# Nanobody substitutions against a Deinococcus DUF6756 family protein

The target was a DUF6756 family protein from Deinococcus.

Target sequence: MRAEVQAALREAGLPPGALVPVRVTRYRAVLDRVRDTFTTGSRWTGHQRPLWTARKGHLVSAQVADGPSTVALLIPGPDAVWLLLEDWAGTKAEGRHWVFEGEARAAAAVLGQLFHVEYAVVARDCSWLLCENHHGVMTAVGDVMKERFQALLAQSVAGLAAPPQGGRVS

Starting nanobody, numbered sequentially along the chain: EVQLVESGGGLVQAGGSLGLSCSASGLLVEVRPMGWYRQAPGKQREFVARITVGGGTKYADTVKGRFTISRDNAKNTVYLQMNSLKPEDTAVYYCSSPRGRGENYWGQGTLVTVSS

Predicted starting complex, target first:
């Protein structure tokens, strides 16, 4: 997975430091925090469910035209995030996920170069999560991100091309 | 849905110049690699040019020094400036972006005809 992300950074024309793997001593704590915050599961078992389906409270799911573009639109600033990628070749009993950290725009650009089926983008304070399944269904969790996703869907009926023109109230 | 719409094709004399545009919707050109491909009658589609998210460019050997790919992120548009055109540049030109699993998003194409 690290080699694939480095290749994606090169193909995106980004420096190798734009996304960095979370240290081995920390990645378990990050995954556990994400699982405990957004799911009701106690372990990472099974492999045909959406990567980060929340079971606590409301979520918003919708088909999106392009996941990486949607991530960039929902997080327009230099927000620091965790990028969780599913490790299809992994042998780790508790996690088939790799955890990277960087800015949301770098994560979106790398996702545009990776041909992975499923991923999650998570706020560093765990206030929100975005994930996309291999059918293009994006799920937003956390009140702020749910509101942003709902607003984007309402404004951009024709797709992800641009922010709303004048005269639209959000 | 992602839509890529090419424009600017037409008839041009050999040695002339032509600028192509690709307007994207449903996809942000600033977070996706963007490219141009072309298909001459009776031939396979071939690579012409690509621009990466970081702005790096790559060209087919047959067009290097004559063609320039660029983009305008604010307009969500990619351009192909074609100079010193030759009859062998006659083709339908397609805007493209990788989608995954060997697939691409494709435009409908714009015809460029270079007459001698």
């Amino acid at each position: 997975m690290r080699a694939e992300v480095q290749a994606a950074l090169r193909e995106a024309g980004l420096p190798p430091g734009a996304l960095v793997p979370v240290r081995v001593t920390r990645y378990r704590a990050v995954l556990d925090r994400v699982r405990d915050t957004f799911t009701t599961g106690s372990r990472w078992t099974g492999h045909q469910r959406p990567l980060w389906t929340a079971r606590k409270g409301h979520l918003v799911s919708a088909q999106v035209a392009d996941g990486p573009s949607t991530v960039a639109l929902l997080i327009p600033g230099p927000d620091a995030v965790w990028l969780l990628l599913e490790d299809w070749a992994g042998t780790k009993a508790e996690g088939r996920h790799w955890v990277f950290e960087g800015e949301a725009r770098a994560a979106a650009a790398v996702l545009g170069q990776l041909f992975h089926v499923e991923y999650a983008v998570v706020a560093r304070d765990c206030s929100w999560l975005l994930c996309e399944n291999h059918h293009g269904v994006m799920t937003a969790v956390g009140d702020v991100m749910k509101e942003r996703f709902q607003a984007l869907l309402a404004q951009s009926v024709a797709g992800l091309a641009a922010p709303p023109q004048g005269g639209r109230v959000s | 849905e992602v839509q890529l719409v090419e424009s600017g094709g037409g008839l041009v004399q050999a040695g002339g110049s032509l600028g192509l545009s690709c307007s994207a919707s449903g996809l942000l050109v600033e977070v996706r690699p963007m490219g141009w491909y072309r298909q001459a009658p009776g031939k396979q589609r071939e690579f012409v040019a690509r621009i990466t998210v970081g702005g790096g460019t790559k060209y087919a050997d047959t067009v290097k020094g004559r063609f320039t790919i660029s983009r305008d992120n604010a307009k969500n548009t990619v351009y192909l400036q074609m100079n010193s055109l030759k009859p062998e540049d006659t083709a339908v030109y397609y805007c493209s972006s990788p989608r995954g699993r060997g697939e691409n998003y494709w435009g409908q194409g714009t015809l460029v005809t270079v007459s001698s």

All structures and binding outcomes described here were computed predictions, not measurements.

## L28F + V53F

With L28F + V53F in place, the binder was predicted to underperform the starting design. Its Leu28 had rested against target Ser69 and Leu73, and its Val53 against target Ala12 and Ala109, with backbone hydrogen bonds at both sites. The mutant could not be placed reliably, perhaps because the rings were too bulky for such a close approach.

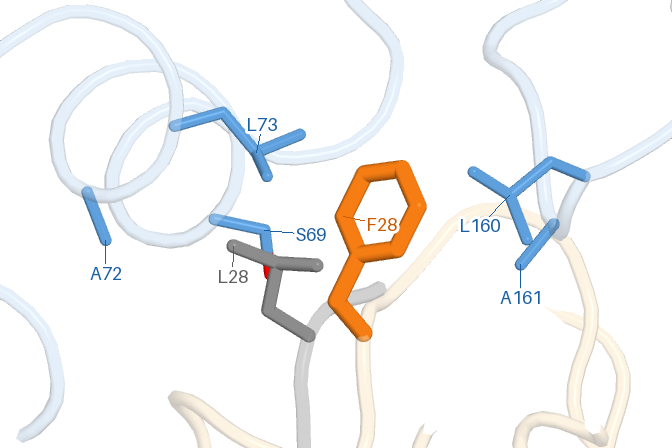
L28F near target Ser69, Ala72 and Leu73, with the old side chain gray, the new one orange and target residues blue. Dashes in these pictures mark polar contacts in a single prediction; some don't hold up in repeat predictions, and the text doesn't count them.

## L27Q + E30Q + P33Y

The L27Q + E30Q + P33Y mutant was expected to lose much of the starting design's affinity. Binder Glu30 had formed a salt bridge with target Arg105, which neutral glutamine cannot reproduce, while binder Leu27 and Pro33 had only grazed the target. Losing the charge was a plausible cause, but no dependable model of the complex emerged.

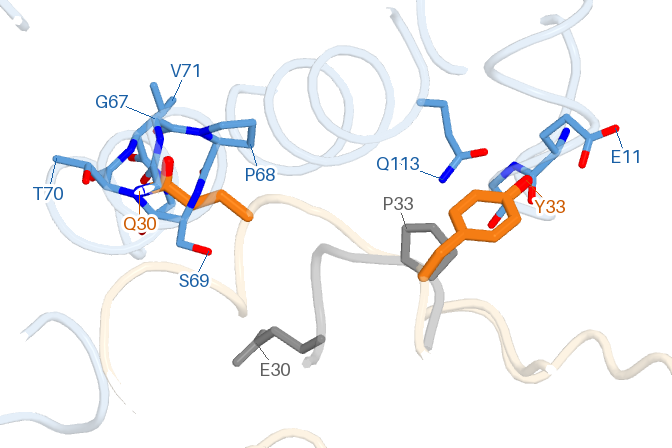
P33Y and E30Q laid onto the earlier pose, with target residues including Glu11, Ala12, Ser69 and Gln113.

## V31I + T52Y

Computed against the starting design, V31I + T52Y was strongly positive for binding and became the current lead. In CDR1, Val31 had touched target Ser69 and Ala72, whereas Ile31 met Pro68 and Ala72. In CDR2, Tyr52 kept threonine's contact with target Ala12 and extended to Gly13. Larger side chains probably covered these small residues better, though neither substitution was tested alone.

Elsewhere, binder Leu27 settled against target Asp66, binder Pro33 met target Ala12, and binder Pro98 gained a backbone hydrogen bond to target Gln113. Hydrogen bonds from binder Gly54 to target Ala12 and binder Tyr105 to target Asp66 were lost.

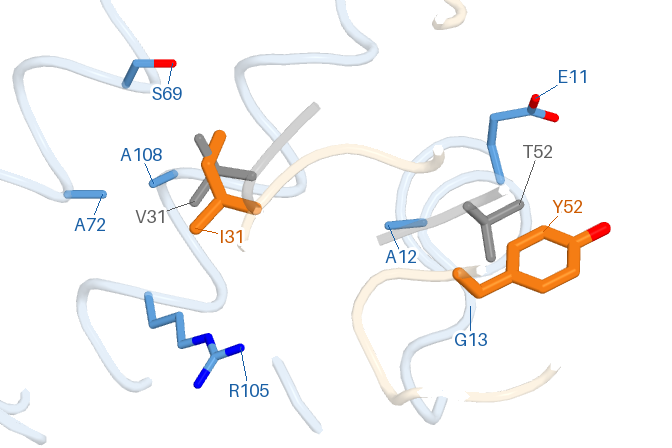
V31I + T52Y with target Ala12, Gly13, Ser69 and Ala72.

## L27I + V53I + R99P

With L27I + V53I + R99P, predicted binding fell far below the current lead's, and the binder's placement became uncertain. Its Leu27 had contacted target Asp66, its Val53 had sat among target Ala12, Leu14 and Ala109, and its Arg99 had been peripheral. Isoleucine may have overfilled the valine's site, or proline may have distorted CDR3.

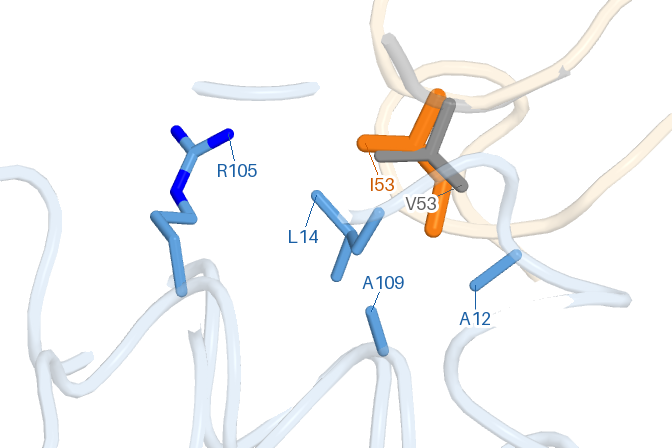
V53I among target Ala12, Leu14, Arg105 and Ala109.

## R32Y + P98K

The R32Y + P98K mutant was predicted to gain affinity and became the current lead. Binder Arg32 had made a salt bridge with target Asp66 and a hydrogen bond to the target's Gly112 backbone. Tyr32 instead hydrogen-bonded to Asp66 and lay against both residues. Binder Lys98 kept the backbone hydrogen bond to target Gln113 and added a salt bridge with target Glu11.

Binder Ile31 also reached target Ala108, while binder Pro33 left target Gln113. The new charge pair and the ring's packing may together have outweighed the lost arginine interactions.

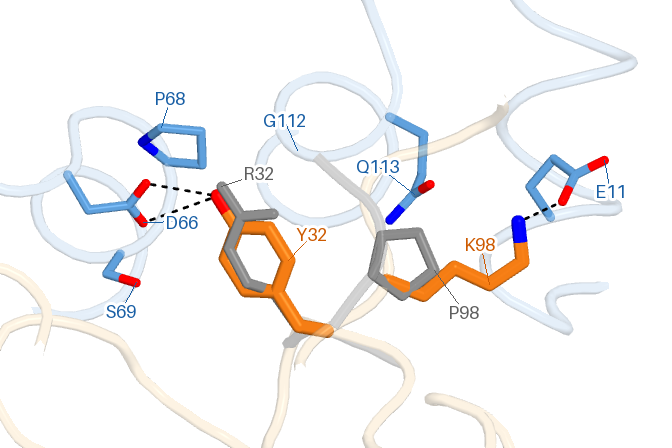
R32Y + P98K with target Glu11, Asp66, Gly112 and Gln113.

## I31V + Y52L

Modelled against the current lead, I31V + Y52L was strongly negative for binding. Binder Ile31 had nestled among target Pro68, Ser69, Ala72, Ala108 and Ala109, and binder Tyr52 had covered target Ala12 and Gly13. No trustworthy complex resulted, but the smaller side chains plausibly left these largely nonpolar surfaces less well covered.

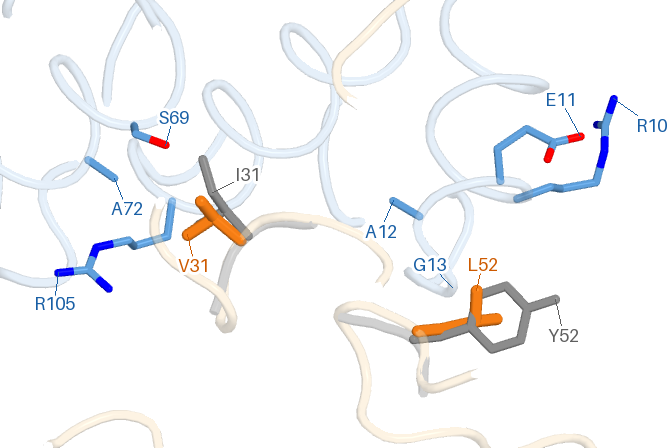
I31V + Y52L laid onto the earlier pose, near target Ala12, Gly13, Ser69 and Ala72.

## G26P + R99N

With G26P + R99N in place, the binder was predicted to underperform the current lead. Its Pro26 rested on target Ala65, which glycine had only skimmed, and its Asn99 brushed target Gly112 and Gln113 as arginine had. These contacts did not explain the loss.

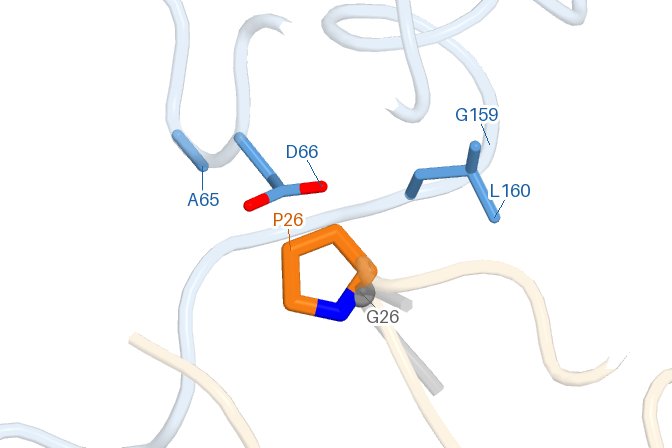
G26P near target Ala65, Asp66, Gly159 and Leu160.

## G26L + I31N

The G26L + I31N mutant was expected to bind far more weakly than the current lead, and it had no well-defined bound position. Binder Gly26 had been at the edge of the interface, whereas binder Ile31 had bridged the target helices carrying Ala72 and Ala109. Asparagine's polar amide probably suited that alanine-rich site poorly, though losing glycine's flexibility could also have mattered.

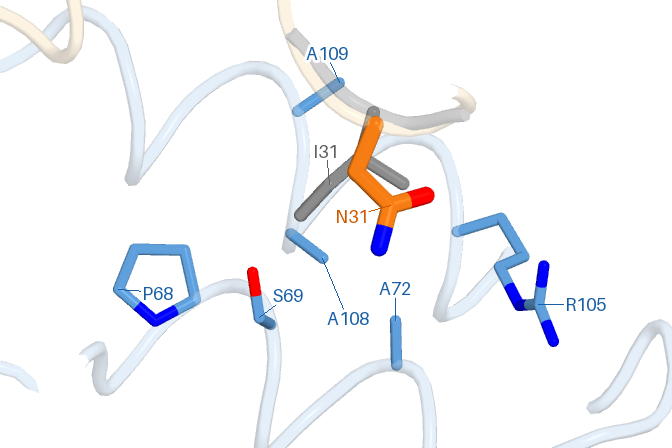
I31N laid onto the earlier pose, among target Pro68, Ala72, Ala108 and Ala109.

## E30Y + R101N

For E30Y + R101N, the computed effect on binding was strongly negative relative to the current lead. Binder Glu30 had paired with target Arg105, while binder Arg101 had only glanced off target Phe115. Tyrosine's inability to form the salt bridge offered a likely explanation, although the mutant's own contacts could not be established.

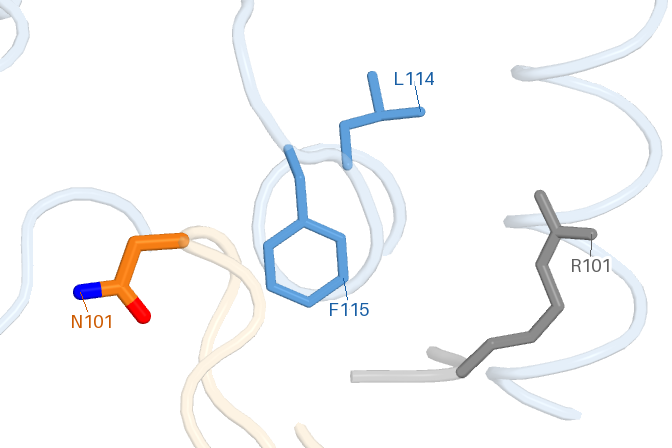
R101N laid onto the earlier pose, beside target Leu114 and Phe115.

## Y32L + R99N

Carrying Y32L + R99N, the binder was predicted to fall far short of the current lead, with no reliable placement. Leucine lacks the hydroxyl needed for binder Tyr32's hydrogen bond to target Asp66, and the flat ring that lay by target Gly112. Binder Arg99 had made little contact, and R99N had accompanied a smaller loss earlier, which suggested a role for Y32L without isolating it.

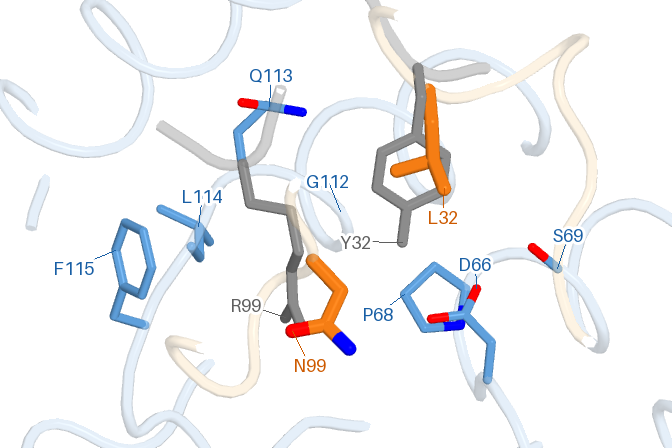
Y32L + R99N with target Asp66, Gly112, Gln113 and Phe115.

## I31V + G54N

The I31V + G54N mutant was predicted to lose much of the current lead's affinity. Valine shortened the binder side chain that had reached target Pro68, Ala108 and Ala109, while asparagine added bulk where binder Gly54 had skirted target Ala12, Gly13 and Leu14. Either could have spoiled the fit, and the modelled complex was too uncertain to distinguish them.

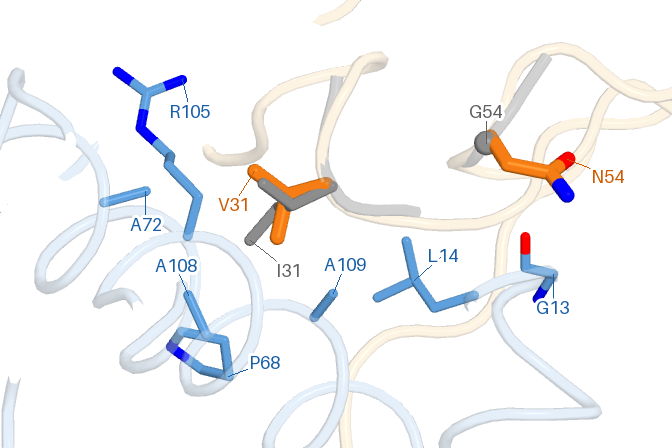
I31V + G54N laid onto the earlier pose, with target Gly13, Leu14, Pro68 and Ala109.

## Y52T + G54N

Computed against the current lead, Y52T + G54N was strongly negative for binding and gave no credible bound arrangement. Restoring threonine removed the binder's ring from target Ala12 and Gly13, probably reducing coverage. However, both mutants containing G54N fared badly, so the binder may also have needed glycine's small size or backbone freedom beside this patch.

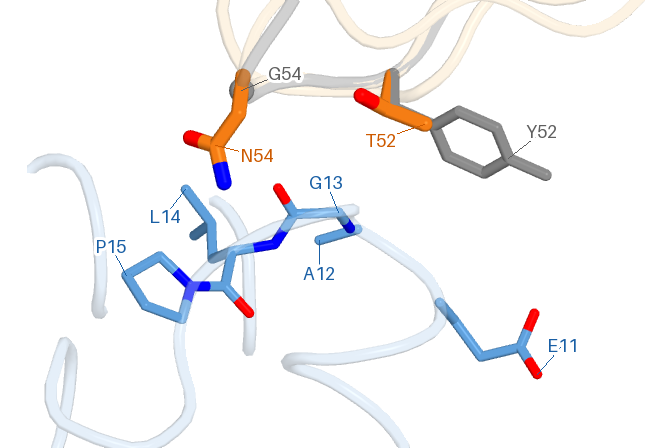
Y52T + G54N laid onto the earlier pose, near target Ala12, Gly13 and Leu14.

## L28H + E30W + K98Y

With L28H + E30W + K98Y in place, the binder was expected to underperform the current lead by a wide margin. The substitutions removed the charged partners of target Arg105 and Glu11, and put a more polar residue where binder Leu28 had met target Ser69 and Leu73. Any of these could have contributed, and the new interface remained unresolved.

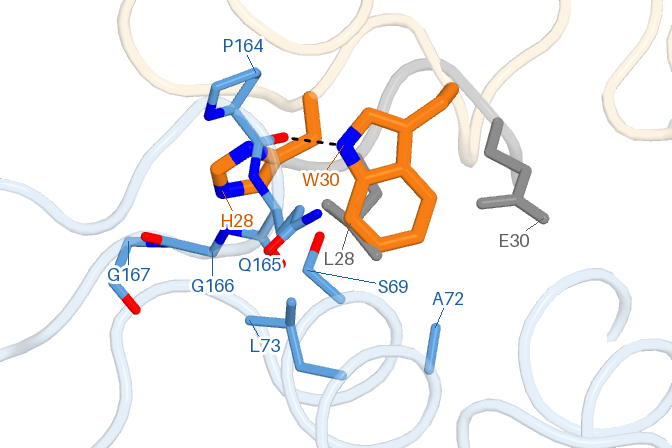
L28H and E30W with target residues including Ser69, Ala72 and Leu73.

## I31L + P33G

The I31L + P33G mutant was predicted to have far less affinity than the current lead, and its position on the target was unclear. Leucine branches differently from isoleucine and may have fitted less well between target Pro68 and Ala109. Glycine removed the binder's proline ring from target Ala12 and may also have loosened CDR1.

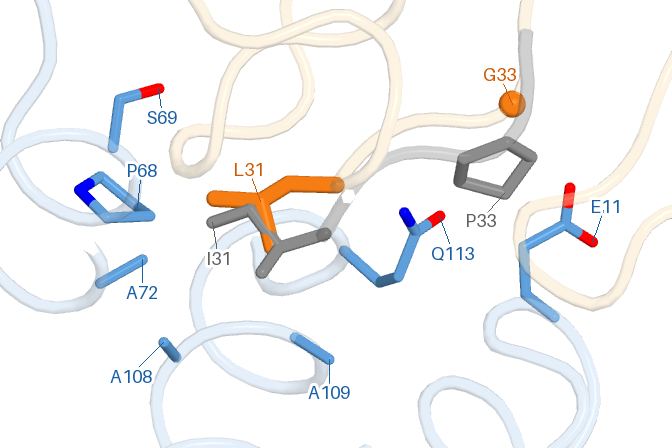
I31L + P33G with target Glu11, Pro68, Ala72 and Ala109.

## K58D + G102D + E103D

Modelled against the current lead, K58D + G102D + E103D was positive for binding, and all three substitutions were carried forward. None of the new aspartates contacted the target steadily. Of the binder residues they replaced, Glu103 alone had brushed target Phe115.

Elsewhere, binder Arg99 gained a hydrogen bond to the backbone of target Gly112, and binder Ile31 lost contact with target Ala72. The benefit was presumably indirect, through the shape of CDR3 or the binder's more negative charge.

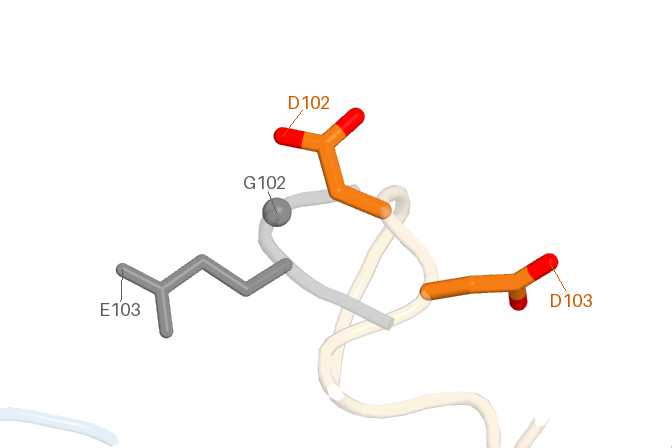
G102D and E103D, with the old binder laid onto the new pose and no target residue close enough to draw.

## L27N + G100Y

With L27N + G100Y, the binder trailed far behind the current lead in predicted binding. Its Leu27 had by then made only marginal contacts, but its Gly100 had formed a backbone hydrogen bond to target Gln113. Tyrosine may have disfavored the loop shape behind that bond, though there was no dependable structure to confirm it.

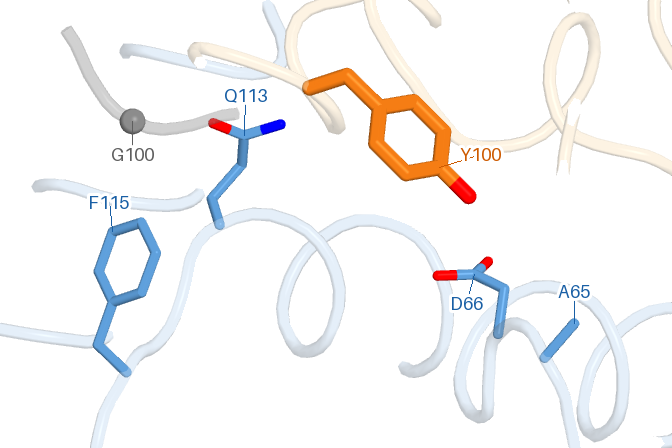
G100Y laid onto the earlier pose, with target Ala65, Asp66, Gln113 and Phe115.

## E30S + Y52L

The E30S + Y52L mutant was expected to lose affinity sharply relative to the current lead, and could not be positioned with confidence. Binder Glu30 had both leaned on target Arg105 and paired with its charge, a role for which serine is short and uncharged. Leucine may also have covered target Ala12 and Gly13 less well than binder Tyr52.

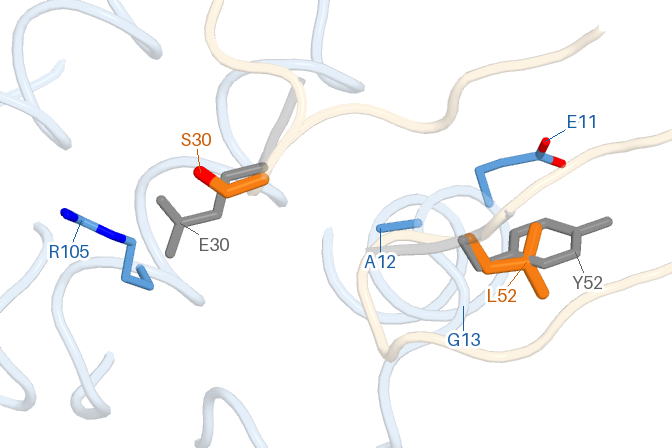
E30S + Y52L laid onto the earlier pose, with target Ala12, Gly13 and Arg105.

## P33W + R101K

Computed against the current lead, P33W + R101K was strongly negative for binding. Binder Pro33 had rested on target Ala12, whereas Trp33 lay against target Glu11 and hydrogen-bonded to it. Binder Lys101 made no steady contact where arginine had grazed Glu11.

Binder Gly100 gained a backbone hydrogen bond with target Gly112, but binder Ile31 lost target Ala109, and binder Arg99 lost its hold on target Gly112 and Phe115. Accommodating tryptophan may have cost more than its new contacts returned.

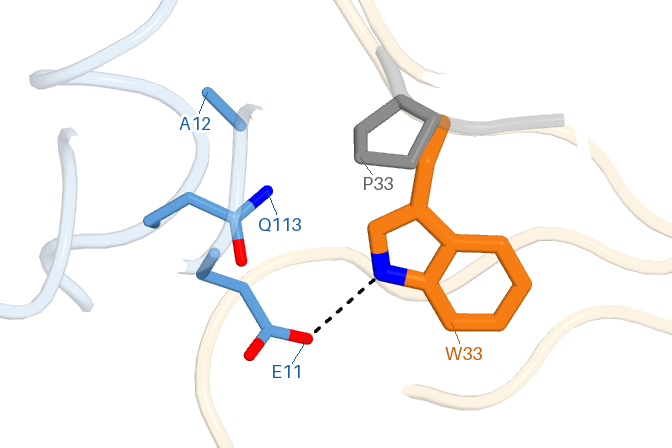
P33W beside target Glu11, Ala12 and Gln113.

## The resulting design and what the predictions favored

The best design carried V31I + R32Y + T52Y + K58D + P98K + G102D + E103D. It was predicted to bind far better than the starting nanobody, with a confidently modelled interface.

Final sequence: EVQLVESGGGLVQAGGSLGLSCSASGLLVEIYPMGWYRQAPGKQREFVARIYVGGGTDYADTVKGRFTISRDNAKNTVYLQMNSLKPEDTAVYYCSSKRGRDDNYWGQGTLVTVSS

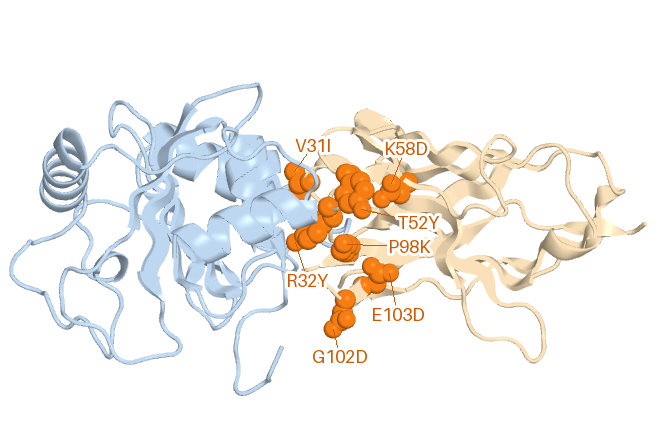
The final complex, with the target pale blue, the binder pale orange and side chains that differ from the start as orange spheres.

The predictions favored closely fitted hydrophobic and aromatic side chains over the target's small, mostly nonpolar residues. Binder Ile31 sat among target Pro68, Ser69, Ala108 and Ala109, with binder Leu28 beside target Leu73. The binder's Pro33, Tyr52 and Val53 gathered around target Ala12, with Val53 also bonding backbone to backbone.

Around that core, the favored binder supplied polar partners: acidic Glu30 for target Arg105, basic Lys98 for target Glu11, and Tyr32 for target Asp66. In CDR3, Lys98, Arg99 and Gly100 hydrogen-bonded along target Gly112 and Gln113. Aspartates at binder positions 58, 102 and 103 helped as a group without steady contact.

The predictions argued against removing the charge at binder position 30, replacing Ile31 with a smaller, polar or differently branched residue, and giving up the rings of Tyr32 or Tyr52. They also disfavored replacing Leu28 or Pro33 and adding bulk at Gly26, Val53, Gly54 or Gly100. Every mutant combined substitutions, so these preferences were inferred from combinations, with the most repeated support for keeping Glu30, Ile31, Pro33 and Tyr52.